The target is a GIY-YIG nuclease family protein from a Betaproteobacteria bacterium, possibly a single domain of it. The binder is a nanobody.

Target sequence: MAHLSTRALAARARAAKRWYVYLILCRRGAIYTGIARNVAVRYAQHVAGTGARYTHANPPSCLLVKFACLNQSEASRMEAAIKRLAASDKRKLVDKTGATVRKLLFG

Starting nanobody: EVQLVESGGGLVQAGGSLRLSCAASGRTDDIYAMGWFRQAPGKERTFVARIWWDNGNTYYADSVKGRFTISRDNAKNTVYLQMNSLKPEDTAIYYCAAEVFAGSGVLEEYWGQGTQVTVSS

Modelled complex:
């Protein structure tokens, strides 16, 4: 295995600055939408009951999907658009790439 | 740019198995996710399975859970789809997809040419 190149180190640095939109399946089938820089850490907070009021009352069952965004502004915009969707339409996003989701939402 | 090359498709009897491979080449130093989609004759392309490159987490369409397994080899930038207990309904062209960050930070989507899987009864 080669060690990390300069390009690989730069890619890791860019990845550390990205924001994500994520969807969580909660008890009774509700879908929670949120944004984070580190989805795994944020999901663990939700599981522990310290993530949000909603997921404290409606514990997570699983992480459905995450979509990478360039920055917080894009993630917030996408989060808001997803939150306006009906639950059935949110569920359909899980089976799509981020590019397809962006096209559907902002198109 | 990024190229995706699928292999492993073919003709198999119901109940059989196949393993698909998809190798990514070119500008592949920042892959976000790879996955498989399929398109049956006369139908829309549908999701099969996805693996996120950062931690190896996976997600499957309900129709394939328990029968298909997605996996990866990070060193080779290759994703695999192990397909067991194949049914005639699994007959489709299987497409590999990848989401890769560009140098600008924009997430770009790439698709392979597809590989045919035919499951006879």
């Amino acid at each position: 295995m080669a060690h990390l190149s300069t390009r690989a180190l730069a890619a890791r640095a860019r990845a550390a600055k990205r924001w994500y939109v994520y969807l969580i399946l909660c008890r009774r089938g509700a879908i929670y939408t949120g944004i984070a820089r580190n989805v795994a850490v944020r999901y663990a907070q939700h599981v522990a009951g310290t993530g949000a009021r909603y997921t404290h009352a409606n514990p997570p069952s699983c992480l459905l999907v995450k979509f990478a965004c360039l920055n917080q502004s894009e993630a917030s915009r996408m989060e808001a658009a997803i939150k306006r969707l009906a639950a059935s339409d949110k569920r359909k996003l899980v089976d799509k790439t981020g590019a397809t989701v962006r096209k559907l939402l902002f198109g | 740019e990024v190229q995706l090359v699928e292999s492993g498709g073919g003709l198999v009897q119901a109940g059989g198995s196949l393993r698909l491979s998809c190798a990514a080449s070119g500008r592949t130093d920042d892959i976000y996710a790879m996955g498989w989609f399929r398109q049956a004759p006369g139908k829309e392309r549908t999701f099969v399975a996805r693996i996120w490159w950062d931690n190896g987490n996976t997600y499957y369409a309900d129709s394939v859970k328990g029968r298909f397994t997605i996996s990866r080899d990070n060193a080779k930038n290759t994703v695999y789809l192990q397909m067991n207990s194949l049914k005639p309904e699994d007959t489709a062209i299987y497409y590999c997809a990848a989401e890769v960050f560009a140098g600008s930070g924009v997430l770009e989507e790439y698709w392979g040419q597809g590989t045919q899987v035919t499951v006879s009864s």

The site centers on a target strand running from L63 to A68, with Y20 nearby. Arginines R7, R14 and R18 form one part of its surroundings, and the helix and loop residues from V94 to T100 form another. Numbering is sequential along each chain, rather than following an antibody scheme.

Every structure and outcome here is a computed prediction, untested by experiment. Each variant makes replacements in the nanobody and is compared with the incumbent, the best design so far.

## Variant 1: L107V

What happens when a CDR3 leucine is shortened to valine by L107V?

Result: Predicted binding is essentially unchanged. Both side chains only graze target A68, so the position seems to contribute little. Elsewhere, binder D29 gains contact with target A8, while binder D30 loses its salt bridge to target R18. The starting design remains the incumbent.

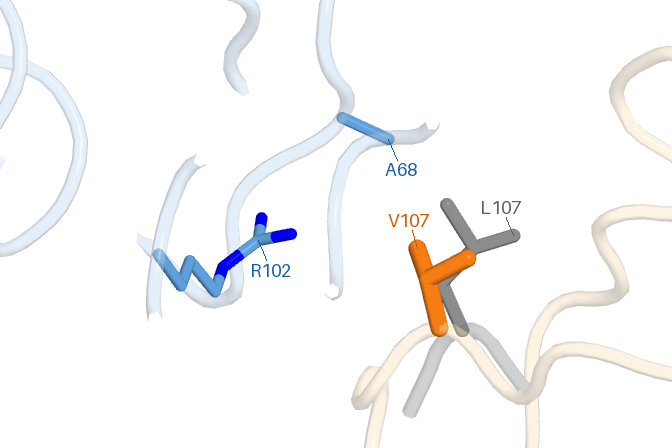
L107V beside target A68 and R102, with the old side chain in gray, the new one in orange and target residues in blue. Throughout, dashed lines are the polar contacts of just the one model drawn; the text follows the consensus of the predictions, so the two can differ.

## Variant 2: R50N

How does R50N, a short neutral amide in place of a CDR2 arginine, fare?

Result: The variant is predicted to bind far more weakly and is dropped. R50 hydrogen-bonds to the backbone of target V94 and K96, whereas with asparagine the complex cannot be modelled reliably. Arginine's reach and its ability to donate hydrogen bonds to carbonyl oxygens probably help anchor the nanobody.

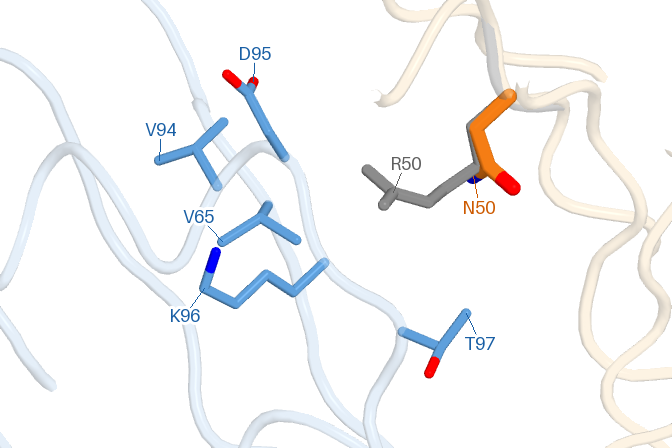
R50N, laid onto the earlier design's pose, near target V94, D95 and K96.

## Variant 3: N55D

What does a negative charge do in CDR2 when introduced by N55D?

Result: Predicted binding is improved. N55 has no lasting contact with the target, but D55 forms a salt bridge with target K66, which already pairs with binder D54. Aspartate is nearly the same shape as asparagine, so the charge likely explains the gain. This variant becomes the incumbent.

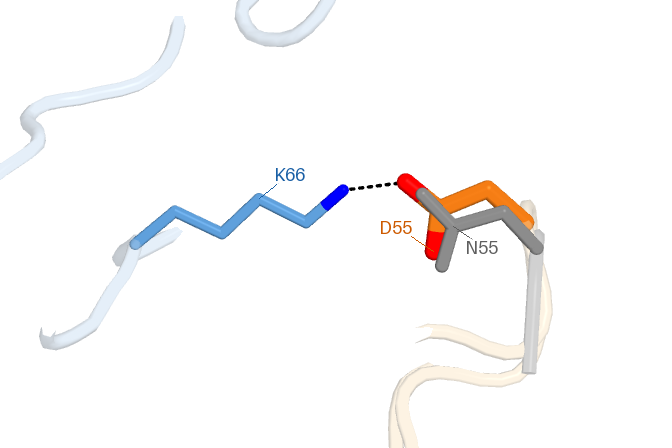
N55D beside target K66.

## Variant 4: W52Y

How does W52Y, exchanging one aromatic residue for another in CDR2, compare?

Result: The variant is predicted to bind more tightly. Tyrosine preserves tryptophan's packing against target V65 and K66 and adds a hydrogen bond to the K66 backbone, plausibly through its hydroxyl. Binder R50 also shifts, trading its bond to the target K96 backbone for one to L64 and settling against V65. The incumbent now carries W52Y+N55D.

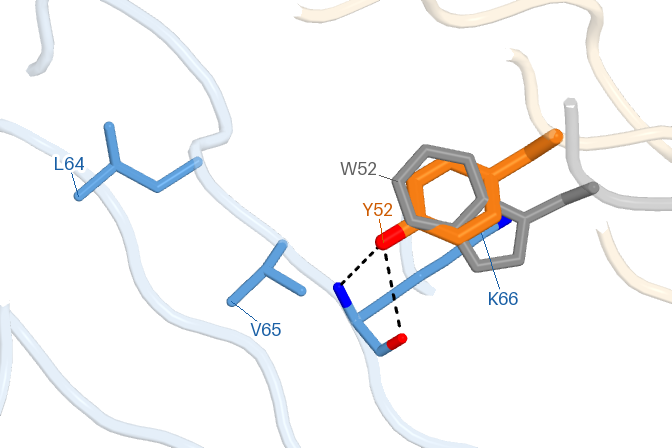
W52Y beside target L64, V65 and K66.

## Variant 5: Y52W+E99D+V106F

What follows from Y52W+E99D+V106F, which restores the CDR2 tryptophan and alters two CDR3 residues?

Result: The modelled interface deteriorates, and the incumbent stays. Position 52 and binder Y32 both lose their hydrogen bonds to the target K66 backbone. D99 keeps glutamate's contacts with target T97 and G98, and neither residue at 106 engages the target consistently. Undoing W52Y could account for the decline, although the other replacements may contribute.

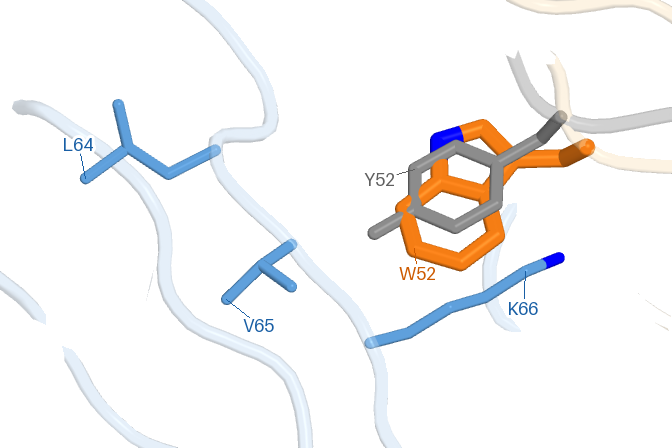
Y52W beside target L64, V65 and K66.

## Variant 6: R27H

Does R27H, putting histidine in place of a CDR1 arginine, make a difference?

Result: The replacement is computed to be about neutral. R27 only brushes target R7, and H27 makes no persistent contact. Separating like charges might seem useful, but this encounter is apparently too marginal to matter. The incumbent keeps R27.

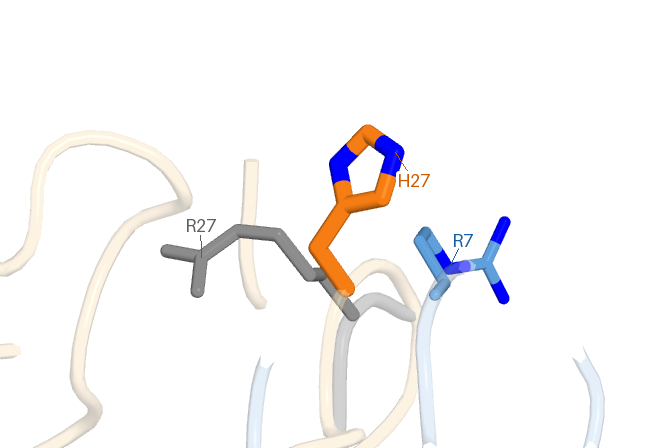
R27H near target R7.

## Variant 7: Y59T

What is the effect of Y59T, which swaps a CDR2 ring for a small branched side chain?

Result: Y59T is predicted to impair binding and is set aside. Tyrosine lies against target L64 and V94, while threonine reaches only L64. Binder R50 moves back from target L64 and V65 to K96. New contacts, binder F37 with target T97 and a salt bridge from binder D62 to target R91, apparently fail to compensate in this background.

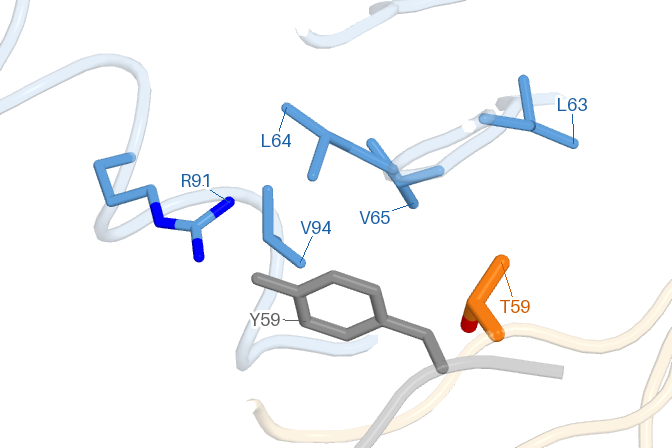
Y59T near target L64, R91 and V94.

## Variant 8: G103N

How does CDR3 respond when G103N gives a glycine position a polar side chain?

Result: Predicted binding stays about level. Either residue hydrogen-bonds to target R14 through its own backbone, an interaction that needs no side chain. The new amide finds no partner on the target, and the incumbent stands.

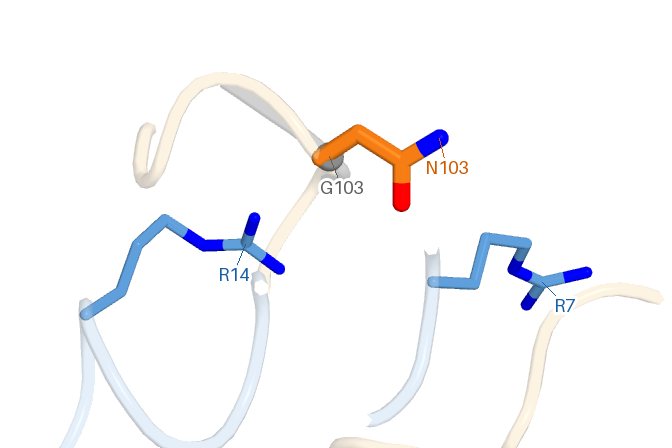
G103N near target R7 and R14.

## Variant 9: N57D

What does N57D, another asparagine-to-aspartate replacement in CDR2, do?

Result: The variant is predicted to bind more weakly and is discarded. Both residues make only glancing contact with target L63, so the contacts do not explain the loss. Unlike D55, this carboxylate gains no salt bridge, and an unpaired charge near a hydrophobic residue may be costly.

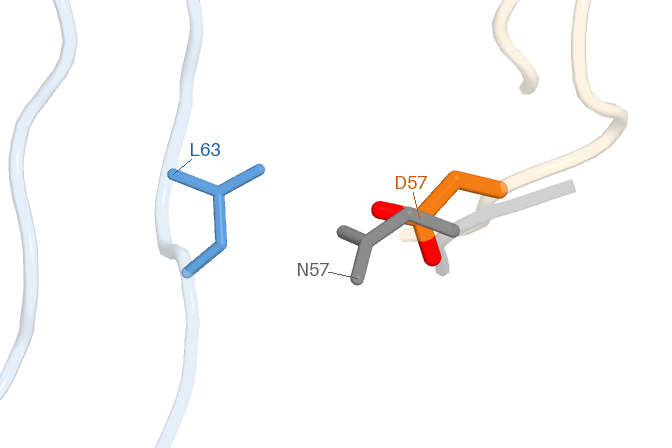
N57D beside target L63.

## Variant 10: Y59T+G103N+E109D

How does Y59T+G103N+E109D fare, joining two earlier replacements with a shorter acid in CDR3?

Result: The modelled interface improves, and all three replacements enter the incumbent. T59 again retains target L64 and gives up V94. N103 keeps its backbone bond to target R14 and now also hydrogen-bonds to R7. D109, like glutamate, packs against and hydrogen-bonds to target T97, which binder F37 now touches too.

Separately, Y59T is computed to be unfavorable and G103N neutral, while E109D has no test of its own. The gain could come from the shorter acid or from the replacements acting together.

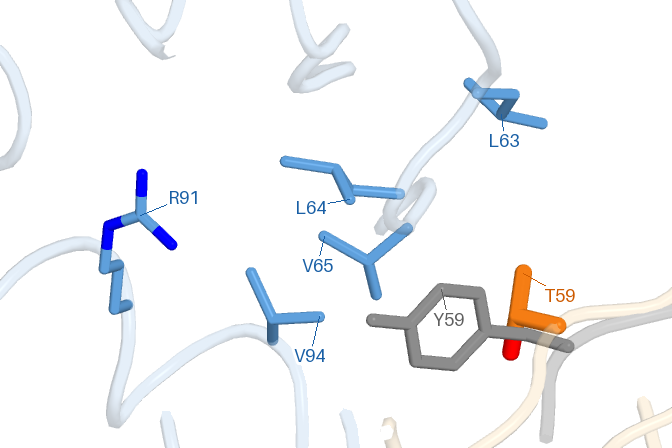
Y59T near target L63, L64 and V94.

## Variant 11: D54N

What happens when D54N neutralizes a CDR2 aspartate while keeping its shape?

Result: Predicted binding is reduced. The salt bridge to target K66 disappears, and N54 establishes nothing stable in its place. This mirrors N55D and suggests that the lysine favors a negative charge at both positions. The incumbent keeps D54.

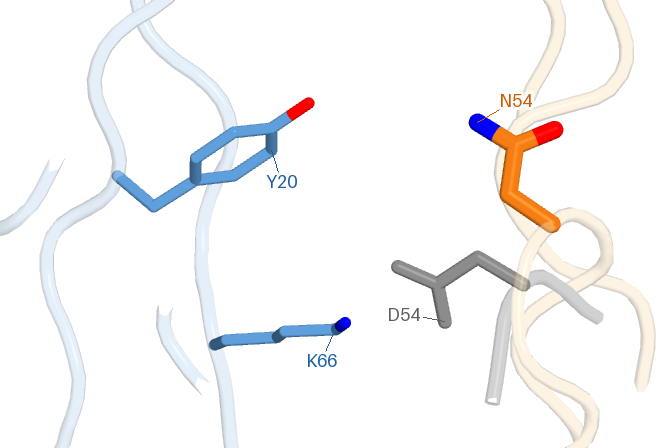
D54N beside target Y20 and K66.

## Variant 12: Y52L+D55Q+N103S

What comes of Y52L+D55Q+N103S, with two replacements in CDR2 and one in CDR3?

Result: The combination is computed to be strongly unfavorable and is dropped. No dependable binding arrangement emerges. It removes the tyrosine and the acid that engage target K66, along with the asparagine that reaches target R7. Disrupting the K66 contacts is a plausible cause, but the individual effects cannot be separated.

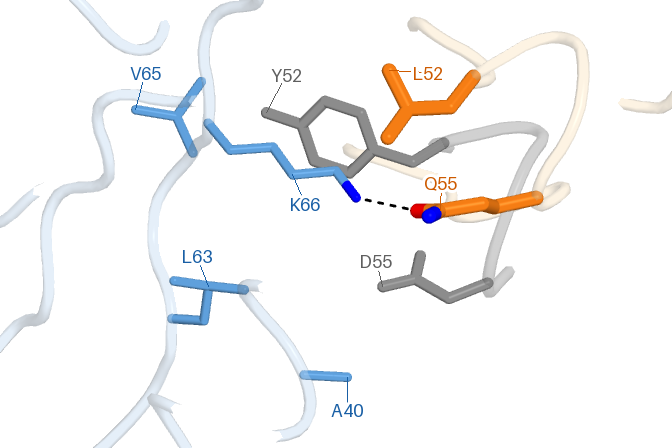
Y52L+D55Q near target L63, V65 and K66.

## Variant 13: D109G

How does D109G, removing a CDR3 side chain altogether, affect the design?

Result: Predicted binding is sharply reduced, so D109 stays. Aspartate both rests against target T97 and hydrogen-bonds to it, while glycine holds no steady contact. Losing that polar attachment is the likely cost, and glycine's flexibility may also loosen the loop.

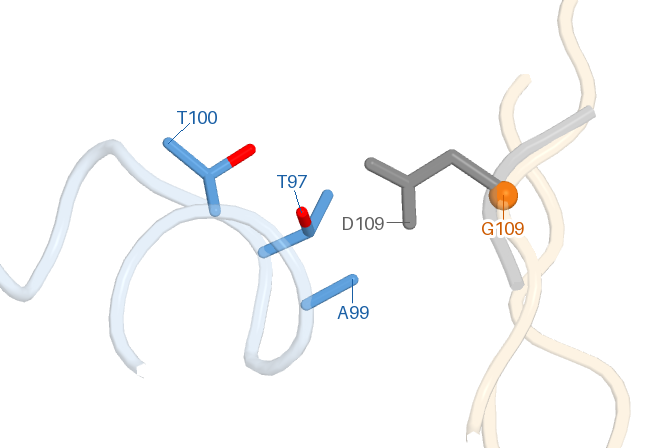
D109G near target T97, A99 and T100.

## Variant 14: D54S

What does D54S, placing a small hydroxyl side chain in CDR2, bring?

Result: The variant is predicted to bind more weakly and is not kept. Like asparagine, serine loses the salt bridge to target K66. Binder Y32 also stops packing against K66, and binder T59 leaves target L64. With both neutral substitutes falling short, charge looks like the feature that matters here.

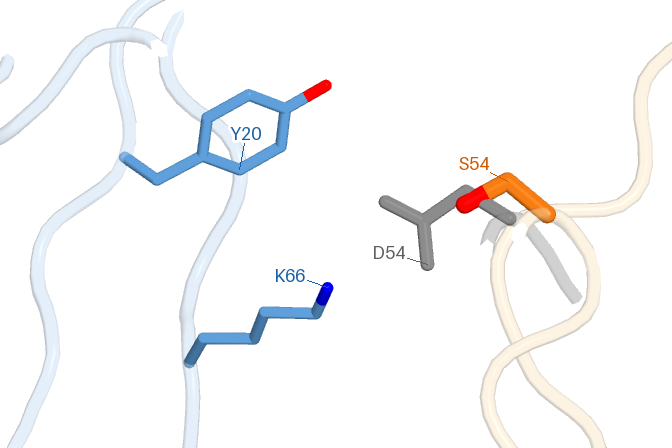
D54S beside target Y20 and K66.

## Variant 15: Y32L+A102E+G105W

How does Y32L+A102E+G105W perform, with one replacement in CDR1 and two in CDR3?

Result: The set is predicted to impair binding, leaving the incumbent in place. Y32 packs against target Y20, K66 and A68 and hydrogen-bonds to the K66 backbone. Of these, leucine retains only A68, while picking up R18. E102 forms no salt bridge with target R14, which alanine had skimmed.

W105 turns a faint contact with target L70 into packing, but binder N103 loses its bonds to target R7 and R14. The added hydrophobic contact seems insufficient to offset the losses, though no single replacement can be blamed.

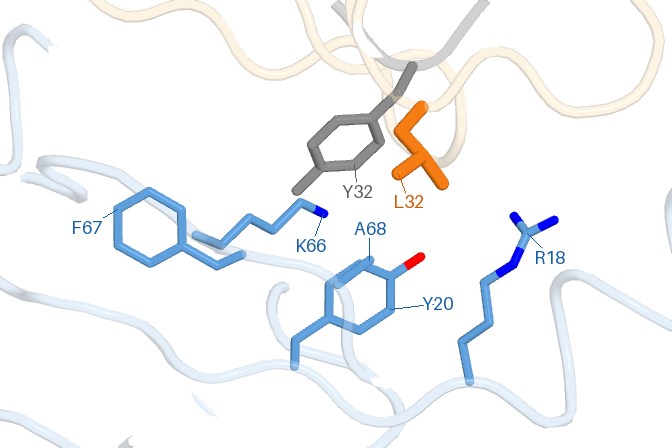
Y32L near target R18, Y20, K66 and A68.

## Variant 16: D109Y

What happens when D109Y puts a large aromatic residue in CDR3?

Result: The modelled interface deteriorates severely, and the variant is rejected. Tyrosine still touches target T97 but lacks aspartate's hydrogen bond. Binder E99 also loses its hold on target T97 and G98, and binder N103 its bond to target R7. Together with D109G, this suggests that the position needs a well-placed hydrogen bond, and that the ring may displace its neighbors.

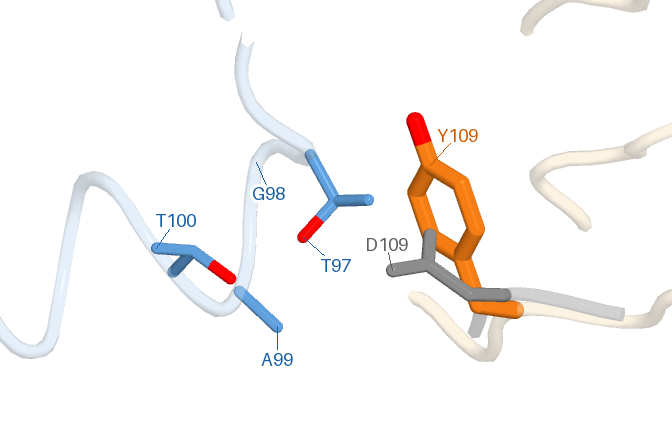
D109Y near target T97, G98 and A99.

## Variant 17: R50Y+T59Y+D109N

What is the outcome of R50Y+T59Y+D109N, which adds two CDR2 tyrosines and neutralizes a CDR3 acid?

Result: The variant is predicted to bind much more weakly and is dropped. Its placement on the target is too uncertain to read contacts from. The replaced residues had engaged the target's V94 and K96 backbone, L64 and T97, respectively. Losing R50 is a reasonable suspect given R50N, but the other replacements may add to the effect.

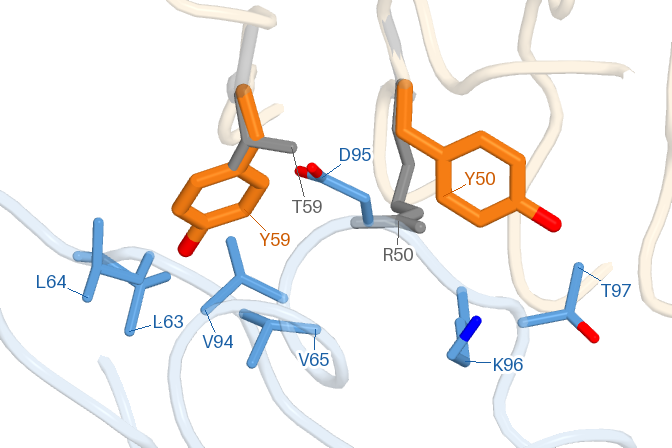
R50Y+T59Y, laid onto the earlier design's pose, near target L64, V94 and K96.

## Variant 18: T59F

How does T59F, returning a ring to this CDR2 position without tyrosine's hydroxyl, compare?

Result: T59F is computed to be highly unfavorable, and T59 stays. Phenylalanine keeps threonine's contact with target L64 and adds L63, so the contacts leave the drop unexplained. Size alone is a poor explanation, since tyrosine outperforms threonine in the earlier background. The missing hydroxyl or the changed surroundings may matter.

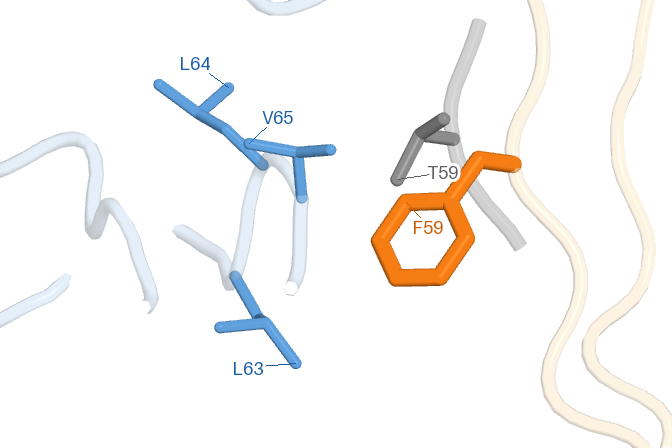
T59F beside target L63, L64 and V65.

## Variant 19: Y32F+Y52D+D109E

What does Y32F+Y52D+D109E, with one replacement in each CDR, do?

Result: Predicted binding falls steeply, and the incumbent holds. F32 preserves the packing against target Y20, K66 and A68, and D52 still touches K66, but neither hydrogen-bonds to the K66 backbone. E109 maintains the contacts with target T97. Binder T59 and N103 also lose their target contacts. The missing tyrosine hydroxyls offer a plausible explanation, though this combination cannot isolate them.

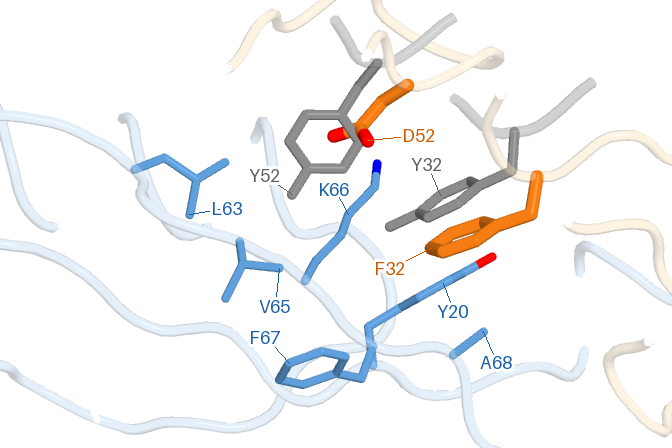
Y32F+Y52D near target Y20, V65, K66 and A68.

## The overall best design

The final incumbent is variant 10, carrying W52Y+N55D+Y59T+G103N+E109D. It is predicted to bind far more tightly than the starting nanobody, and its interface is modelled with confidence.

Final sequence: EVQLVESGGGLVQAGGSLRLSCAASGRTDDIYAMGWFRQAPGKERTFVARIYWDDGNTTYADSVKGRFTISRDNAKNTVYLQMNSLKPEDTAIYYCAAEVFANSGVLEDYWGQGTQVTVSS

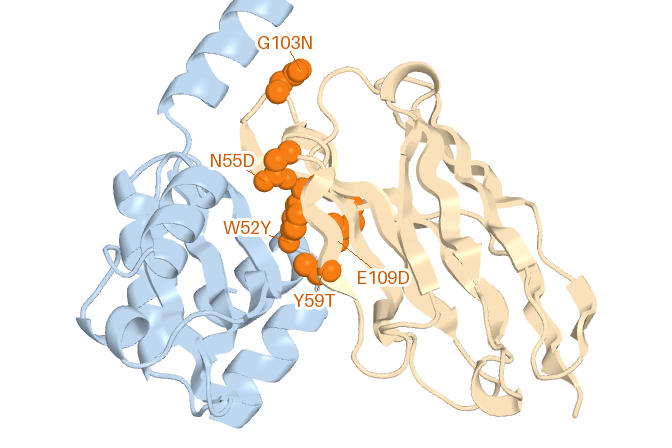
The whole final complex, with the target in pale blue, the binder in pale orange and side chains that differ from the start as orange spheres.

## What this target wants

The predictions favor a binder that surrounds target K66. Aspartates at binder positions 54 and 55 pair with its charge, while tyrosines at 32 and 52 pack against it and hydrogen-bond to its backbone. The evidence for Y32 is less direct, coming only from combined replacements.

Along target V94 to G98, they favor arginine at binder position 50 to reach the backbone, and an acid at 109 to hydrogen-bond to T97, with aspartate in the best design. Binder E99, F37 and F47 support this patch. On the arginine side, binder D30 and F101 engage target R18, and N103 engages R7 and R14. T59 and N103 are favored only in combination with D109.

The modelled outcomes argue against replacing R50, neutralizing D54, adding an acid at 57, or using phenylalanine at 59 or glycine or tyrosine at 109. The replacements tried at 27 and 107 make little difference. Overall, the predictions favor charges with a partner and hydrogen bonds within reach over extra hydrophobic bulk.